# Design review of a nanobody against a Lysobacter DUF695 protein

Target, a DUF695 domain-containing protein from Lysobacter: MGWWSRWFGKRGIAENGEHAVIVSFDYGSPDTAALAELGEQLRAALGDSGDGEYDGHEIAENGSDGTFFMYGPDADRILARVRPLLEGHGQLRHLTARLRYGEAGRNAPETVLEIG

Starting nanobody, numbered sequentially along the chain: EVQLLESGGGEVQPGGSLRLSCAASGFTLRRRNMSWYRQAPGKQREWVSTIKYDGSTNYAESVKGRFTISRDNAKNTLYLQMSSLRAEDTAVYYCAKGRALYTGPVDDEEGYAYWGQGTLVTVKP

This is the structural model for those sequences.
Amino acid sequence: MGWWSRWFGKRGIAENGEHAVIVSFDYGSPDTAALAELGEQLRAALGDSGDGEYDGHEIAENGSDGTFFMYGPDADRILARVRPLLEGHGQLRHLTARLRYGEAGRNAPETVLEIG
Amino acid sequence: EVQLLESGGGEVQPGGSLRLSCAASGFTLRRRNMSWYRQAPGKQREWVSTIKYDGSTNYAESVKGRFTISRDNAKNTLYLQMSSLRAEDTAVYYCAKGRALYTGPVDDEEGYAYWGQGTLVTVKP
């Protein structure tokens, strides 16, 4: 019985803790509503599948670039779930996914992929 | 959409106490460094306190021992318990959400992406 089960029992956290998929992009638009709509699609896809949780986005004040934040037990499954939605959105450019395979601040392994 | 809504401000006598709240929505508060800042009339906004994602806390020297930052992750809410209040604590208090990828000093405004509209604390003479 691992201490992970005791600490997070209800979420099924993997051996290295919570994984993350952090997607950076160039945007160049003041249209925050379009990003919010994409965010709701990400939230629905991850929630419906149970693969993870969408935890919002950040965008530069001038609208030049931004980042989506997603978390769950398996970064590979999270990315697989959301990649078609991200690639299908024509206003996002230079999409880069950073996959963290474990808890923040614990030197978890990371992979960086260009996905668009 | 990220929202930070501060409450709990008001008028209080010197030596009194107030508890400020910051209700957060659109993100999970425990995943970010969260801070309180304040701005007195005619002054620059100044850092008050931070609670980091790992739960550790930091305080400006002027408030150490009097203020306590805390959070309730189930309610997605940040708190500032203020005691032994003084006239110089009069200010609008702001809640700030830390940038997820920022690694610099916790008292640097560059590390915060979103700010609430603030709640006024007035310590009467």

All structures, and every verdict on whether a swap helped or hurt binding, were computed rather than measured.

## R31F

Our model estimated that R31F greatly diminished binding relative to the starting design, the initial reference. In the binder's CDR1, R31 had formed salt bridges with target E18, E53 and D55 and rested against D55 and Y71. The variant could not be placed reliably on the target. Phenylalanine offers bulk without charge, so it probably left this acidic cluster without a central partner.

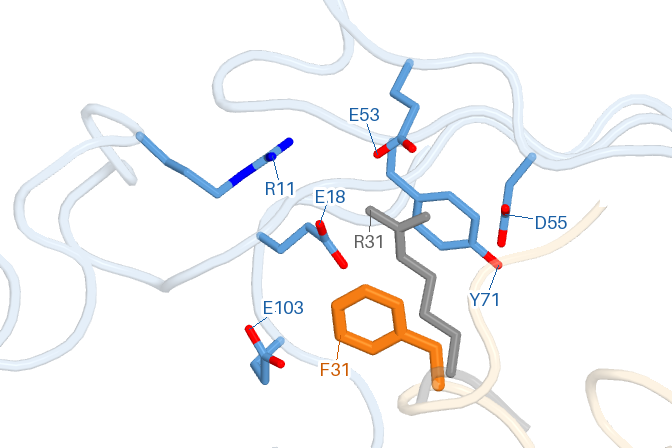
R31F laid onto the earlier pose, with the old side chain gray, the new one orange and target residues, including E18, E53, D55 and Y71, blue. Each close-up shows one of several predicted models, with close polar atoms joined by dashes; some don't hold up in repeat predictions, and the text doesn't count them.

## R31T+Y53L+L101I

Taken as a whole, the R31T+Y53L+L101I variant was predicted to bind far less tightly than the reference. Binder Y53 in CDR2 had only grazed target A104 and G105, while L101 in CDR3 had leaned on target I22. No dependable pose emerged. Losing the R31 charge again was a plausible cause, although the swaps could not be separated.

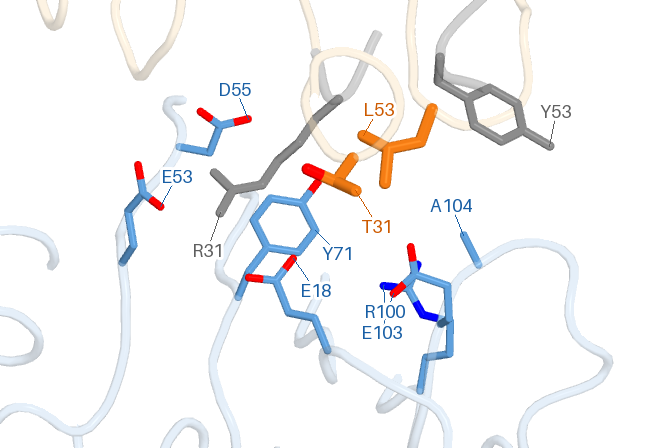
R31T and Y53L, with target residues including E18, E53, D55, Y71 and A104.

## T28R

Variant T28R behaved in the model as a much improved binder and became the reference. In CDR1, T28 had hydrogen-bonded to target D55 through both backbone and side chain. Arginine kept the backbone bond, lay against D55 and reached target E53 with a salt bridge. Elsewhere, binder L101 gained packing against target F69, and binder Y114 a hydrogen bond to the backbone of target H57. In this pose, a long cationic side chain seemed to suit the acidic patch.

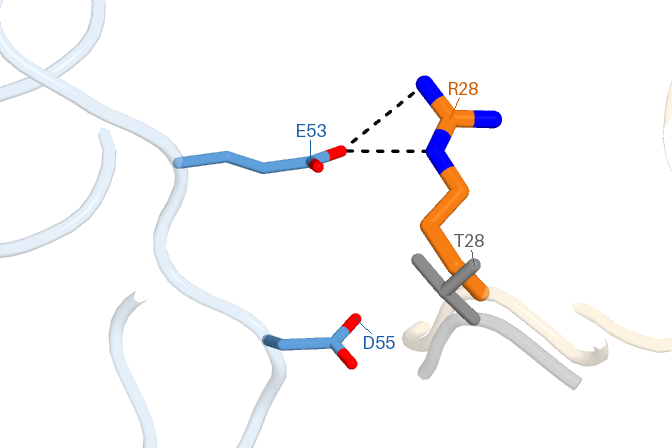
T28R beside target E53 and D55.

## A100K

On this prediction, A100K would make binding about the same, so it was not kept. In CDR3, A100 had made a backbone hydrogen bond to target E58 and sat against target F69. Lysine instead paired with target D65, and the pose shifted. Binder R32 traded its bonds to target D55 and Y71 for a salt bridge with E58 and packing against E58 and F69, while binder Y114 lost its hydrogen bond. Gains and losses apparently cancelled.

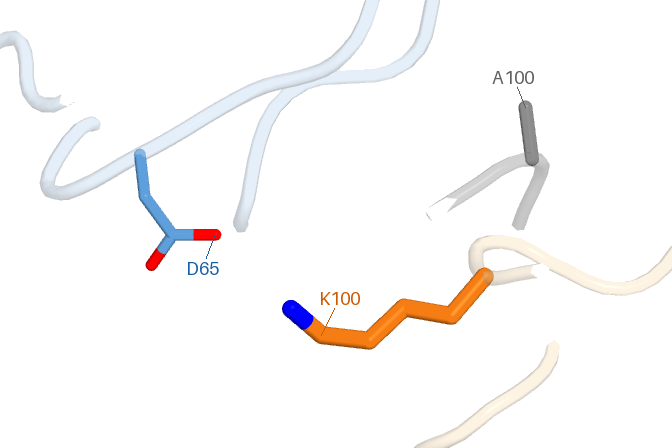
A100K and target D65, with the old binder laid onto the new pose.

## G26D+R28T+E110S

The G26D+R28T+E110S variant was expected to leave the nanobody less able to bind than the reference. Restoring threonine removed the salt bridge to target E53, and binder Y114 lost its bond to target H57, though binder Y53 settled against target A104. In CDR1, G26 had skimmed target R43, D55 and G56, whereas D26 held no lasting contact, and neither residue at binder position 110 had one. The lost arginine offered the simplest explanation, but it was not isolated here.

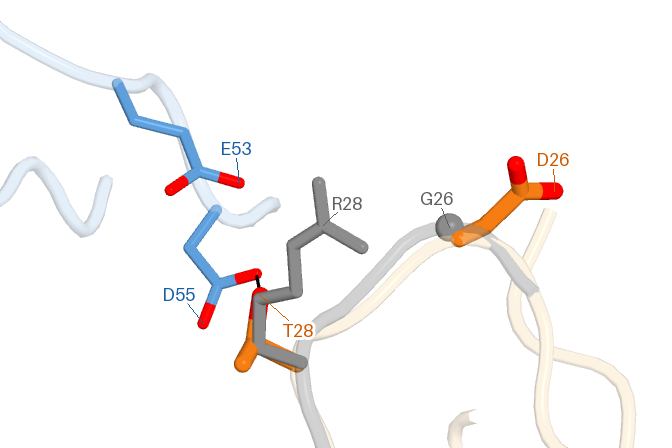
R28T and G26D, with target E53 and D55.

## R99Y+A100K+L101I

Our model estimated that R99Y+A100K+L101I sharply diminished binding. With these consecutive CDR3 swaps, the nanobody adopted a different pose. Y99, like the arginine before it, only brushed target E58. K100 lost alanine's backbone bond and packing and merely grazed target I59, A60 and E61, while I101 gave up leucine's hold on target I22 and F69. The loop seemed to have lost its hydrophobic footing, though no single swap could be blamed.

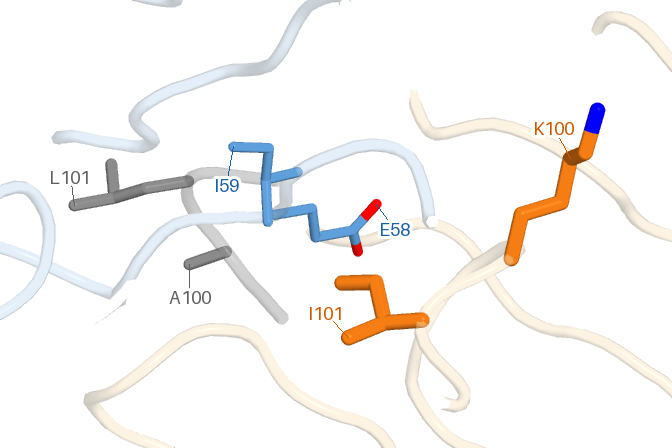
A100K and L101I near target E58 and I59, with the old binder laid onto the new pose.

## R32S

Taken alone, the R32S variant was predicted to bind much less tightly than the reference. There, R32 in CDR1 formed a salt bridge with target D55 and a hydrogen bond to target Y71. Serine made no persistent contact, presumably because it is too short to span the gap and has no charge to attract a carboxylate.

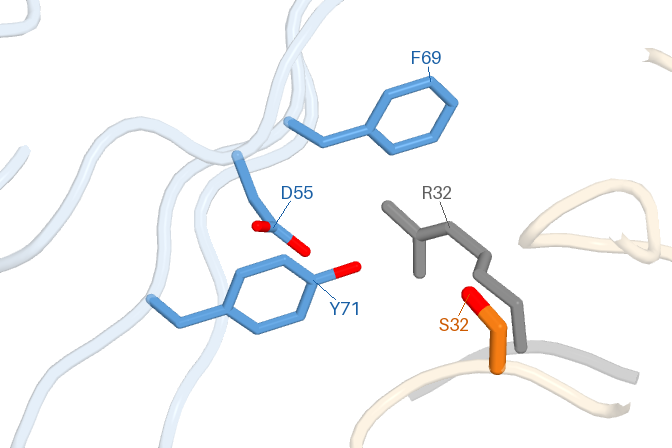
R32S with target D55, F69 and Y71.

## T103N

Variant T103N behaved as a compromised binder in the calculation. Neither threonine nor asparagine at this CDR3 position was in stable contact with the target, so the contacts did not explain the loss. An effect on the loop's shape was possible.

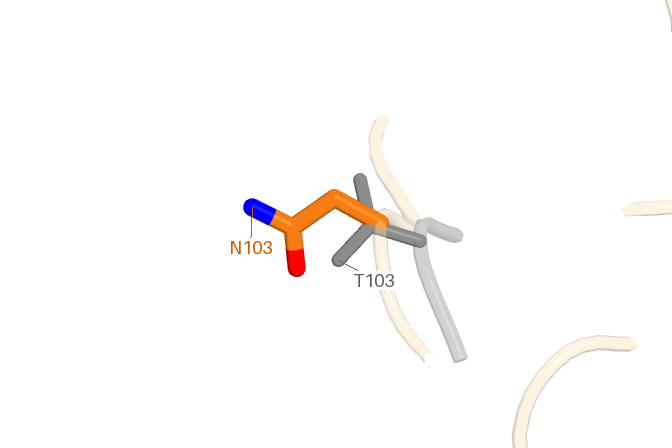
T103N, with no target residue near enough to draw.

## R32K

On this prediction, R32K would make binding far weaker. Lysine kept the charge but lost arginine's bonds, only skimming target E58, F69 and Y71. As the pose shifted, binder L101 came away from target I22 and F69 and binder Y114 from target H57, although binder Y53 gained packing against target A104. Charge alone appeared insufficient: arginine's flat guanidinium group can stack and donate hydrogen bonds in ways that lysine's amine cannot.

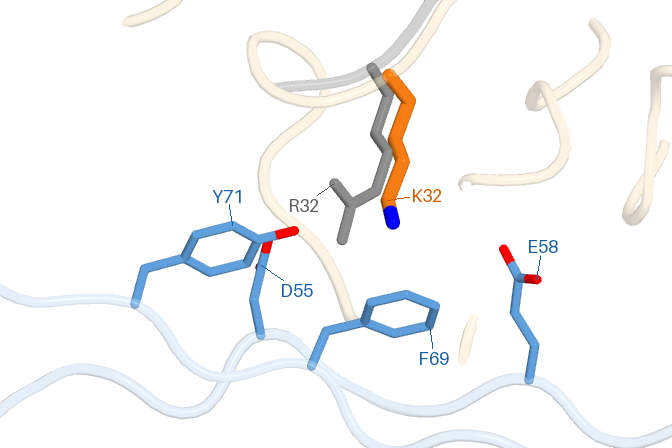
R32K with target D55, E58, F69 and Y71.

## F27L

The F27L variant was predicted to leave the nanobody much less able to bind. This CDR1 residue lay at the fringe of the interface, with phenylalanine just reaching target D55 and leucine D55 and G56. The losses came elsewhere: binder R31 stopped packing against target D55, binder K97 lost its salt bridge to target E58, and binder L101 left target I22. Binder R99 did gain packing against E58. Such scattered effects suggested that the aromatic ring supports the shape of CDR1.

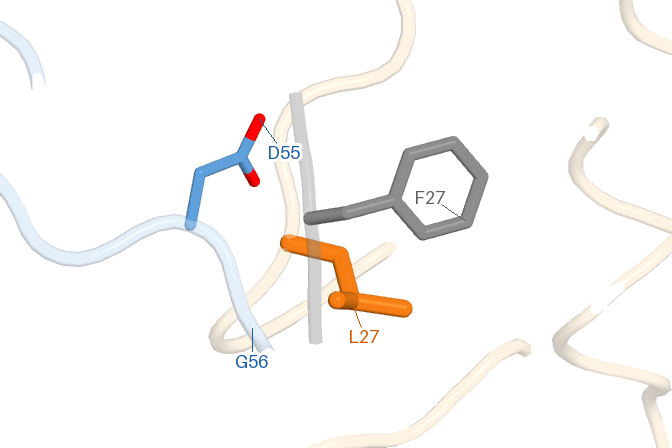
F27L near target D55 and G56.

## R28T+A100K+E110S

Our model estimated that R28T+A100K+E110S boosted binding, and this variant replaced T28R as the reference. T28 kept only the backbone bond to target D55, K100 lightly touched target D65, and S110 had no regular partner. The pose shifted much as it had with A100K alone. Binder R32 left target D55 and Y71 to pair with E58 and lie against E58 and F69, and binder Y114 lost its hydrogen bond.

A100K alone had been neutral, and the other two swaps had been part of a weaker variant. The gain therefore seemed to depend on the combination, and the contacts did not fully account for it.

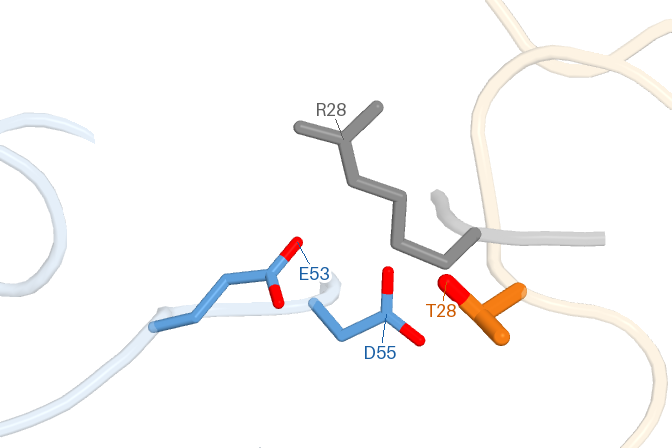
R28T beside target E53 and D55.

## R30S

Taken alone, the R30S variant was expected to bind less tightly than the new reference. R30 in CDR1 had formed a salt bridge with E18, in a loop of the target. Serine found no stable partner, and the nanobody took up a different pose. The charge pair probably helped to fix the binder's orientation.

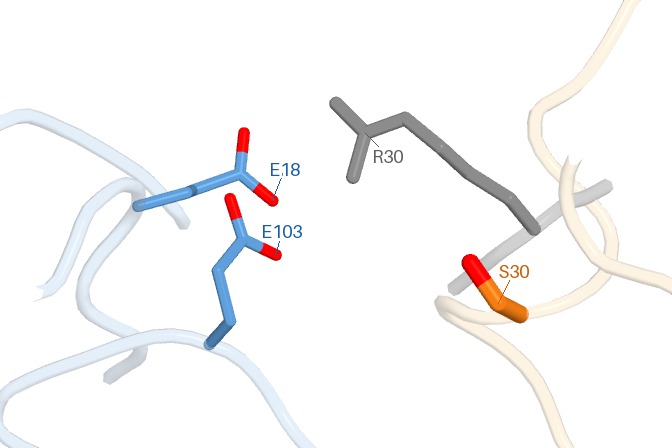
R30S with target E18 and E103.

## Y53R

Variant Y53R behaved in the model as a severely compromised binder. In the reference, the CDR2 tyrosine rested on target A104; with arginine, no trustworthy pose was found. An aromatic ring probably suits that small nonpolar side chain better than a charged group does, however acidic the rest of the site may be.

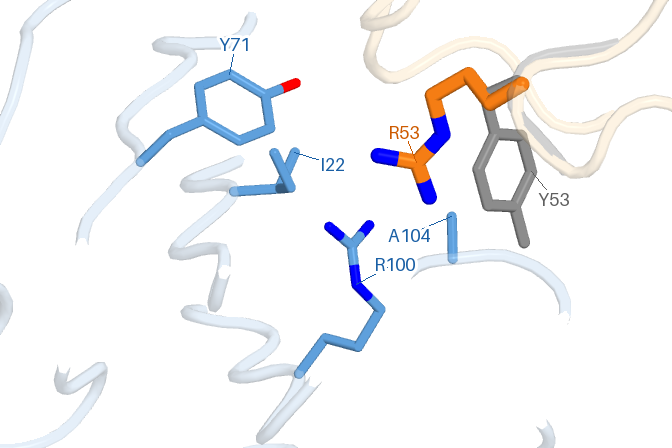
Y53R laid onto the earlier pose, with target I22, Y71, R100 and A104.

## R32E+K100W+A113K

On this prediction, R32E+K100W+A113K would make binding much weaker. Binder R32 had engaged target E58 and F69, while in CDR3, K100 had grazed target D65 and A113 target E58. The variant had no reliable placement. Glutamate at position 32 would be expected to repel E58, but the bulky tryptophan or the added lysine may also have contributed.

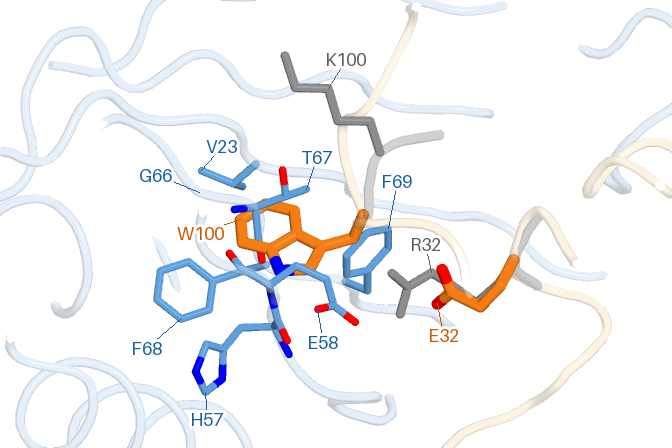
K100W and R32E laid onto the earlier pose, with target residues including H57, E58, T67 and F69.

## F27M+R31A+L101F

The F27M+R31A+L101F variant was computed to leave the nanobody far less able to bind. M27 lost the faint contact with target D55, and A31 gave up the salt bridges to target E18, E53 and D55, scarcely reaching Y71. In a different pose, F101 lay against target H57, E58 and F69 instead of I22 and formed a backbone-to-backbone hydrogen bond with H57. These new contacts apparently could not offset changes at positions 27 and 31, each already sensitive to a single swap.

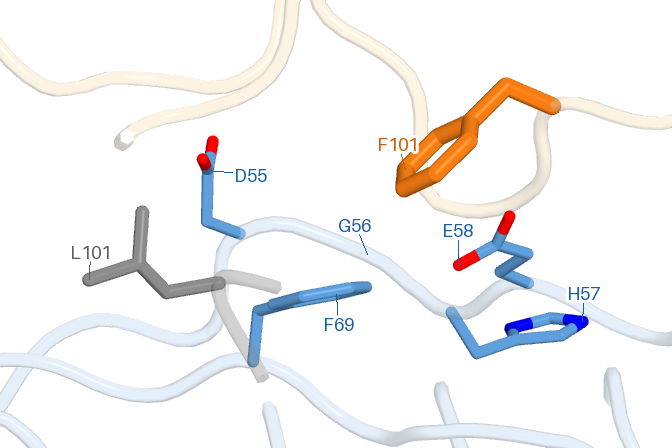
L101F with target residues including H57, E58 and F69, the old binder laid onto the new pose.

## R99K

Our model estimated that R99K greatly diminished binding. Once marginal, R99 in CDR3 now lay along target E58 and A60 in the reference and formed a salt bridge with target D65. Lysine kept only a glancing contact with E58. The pose shifted, and although binder K100 gained a backbone bond to target E58 and packing against F69, binder R32 lost its packing against E58, and binder L101 and Y102 both left target I22. As at position 32, arginine's reach and shape seemed to matter beyond its charge.

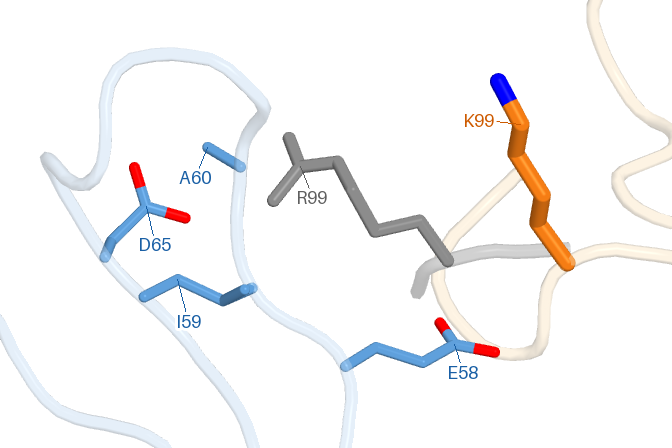
R99K with target E58, I59, A60 and D65.

## R32Y

Taken alone, the R32Y variant was predicted to bind far less tightly than the reference. Tyrosine abandoned target E58 and F69 for D55, resting against it and hydrogen-bonding to its backbone and side chain. In the shifted pose, binder T28 bonded to target E53 and binder K100 engaged target E58 and F69. However, binder R99 lost target A60 and D65, and binder L101 lost target I22. The new hydrogen bonds seemed a poor exchange for the lost salt bridges and packing.

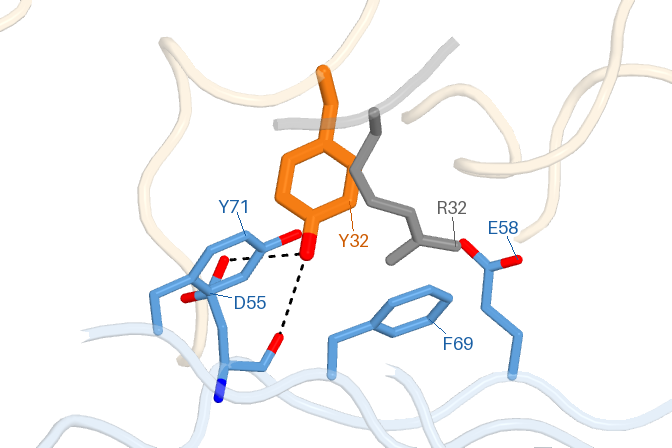
R32Y with target D55, E58, F69 and Y71.

## G26D

Variant G26D behaved as an improved binder in the prediction and became the reference. Neither glycine nor aspartate at this CDR1 position held a lasting target contact, and the only gain was distant, where binder A113 packed against target E58. The contacts thus explained little, though replacing a flexible glycine may have steadied the loop. The same swap had appeared in a weaker variant that lacked K100, a reminder that a poor combination need not condemn each of its parts.

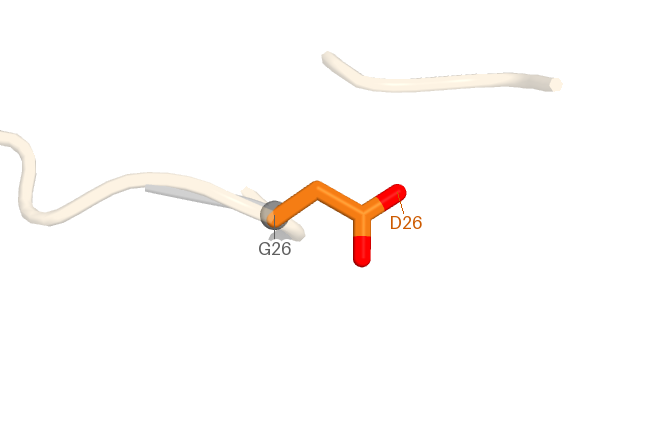
G26D, with no target residue close enough to be shown.

## The final design

The best design overall carried G26D+A100K+E110S and was predicted to bind far better than the start, with a confidently modelled interface. Position 28 had returned to its original threonine.

Final sequence: EVQLLESGGGEVQPGGSLRLSCAASDFTLRRRNMSWYRQAPGKQREWVSTIKYDGSTNYAESVKGRFTISRDNAKNTLYLQMSSLRAEDTAVYYCAKGRKLYTGPVDDESGYAYWGQGTLVTVKP

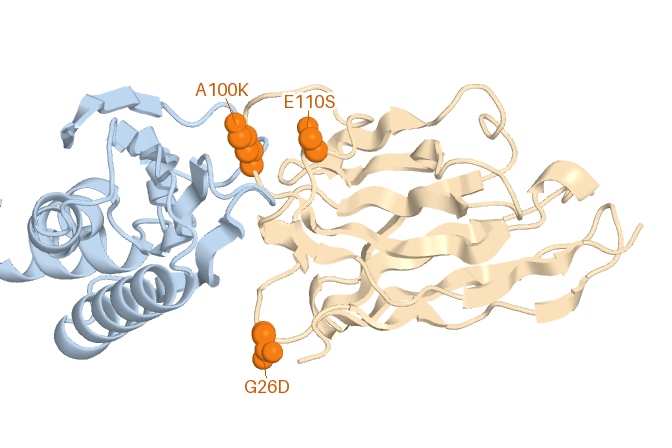
The whole final complex, with the target pale blue, the binder pale orange and the side chains that differ from the start as orange spheres.

## What this target wants from a binder

The predictions favored well-placed arginines facing an acidic surface made largely of strands. In CDR1, R30 paired with target E18, R31 with target E18, E53 and D55, and R32 with target E58 while lying against F69. In CDR3, K97 paired with target E58, and R99 and K100 with target D65. Binder position 28 offered a backbone bond to target D55 as either threonine or arginine; arginine helped greatly in the starting design but was dispensable in the final one.

Around these charges, the predictions favored nonpolar and aromatic packing: binder L101 on target I22 and F69, binder Y102 on target I22 and R98, and binder Y53 on target A104. They also preferred D26, F27 and T103 in the binder despite little or no direct contact, perhaps for loop shape.

They argued against removing the charge at binder positions 30 to 32, substituting lysine for R32 or R99, and placing arginine at position 53. Positive charge was favored only where its geometry fitted, and variants that pulled binder position 101 away from target I22 were consistently predicted to bind much more weakly.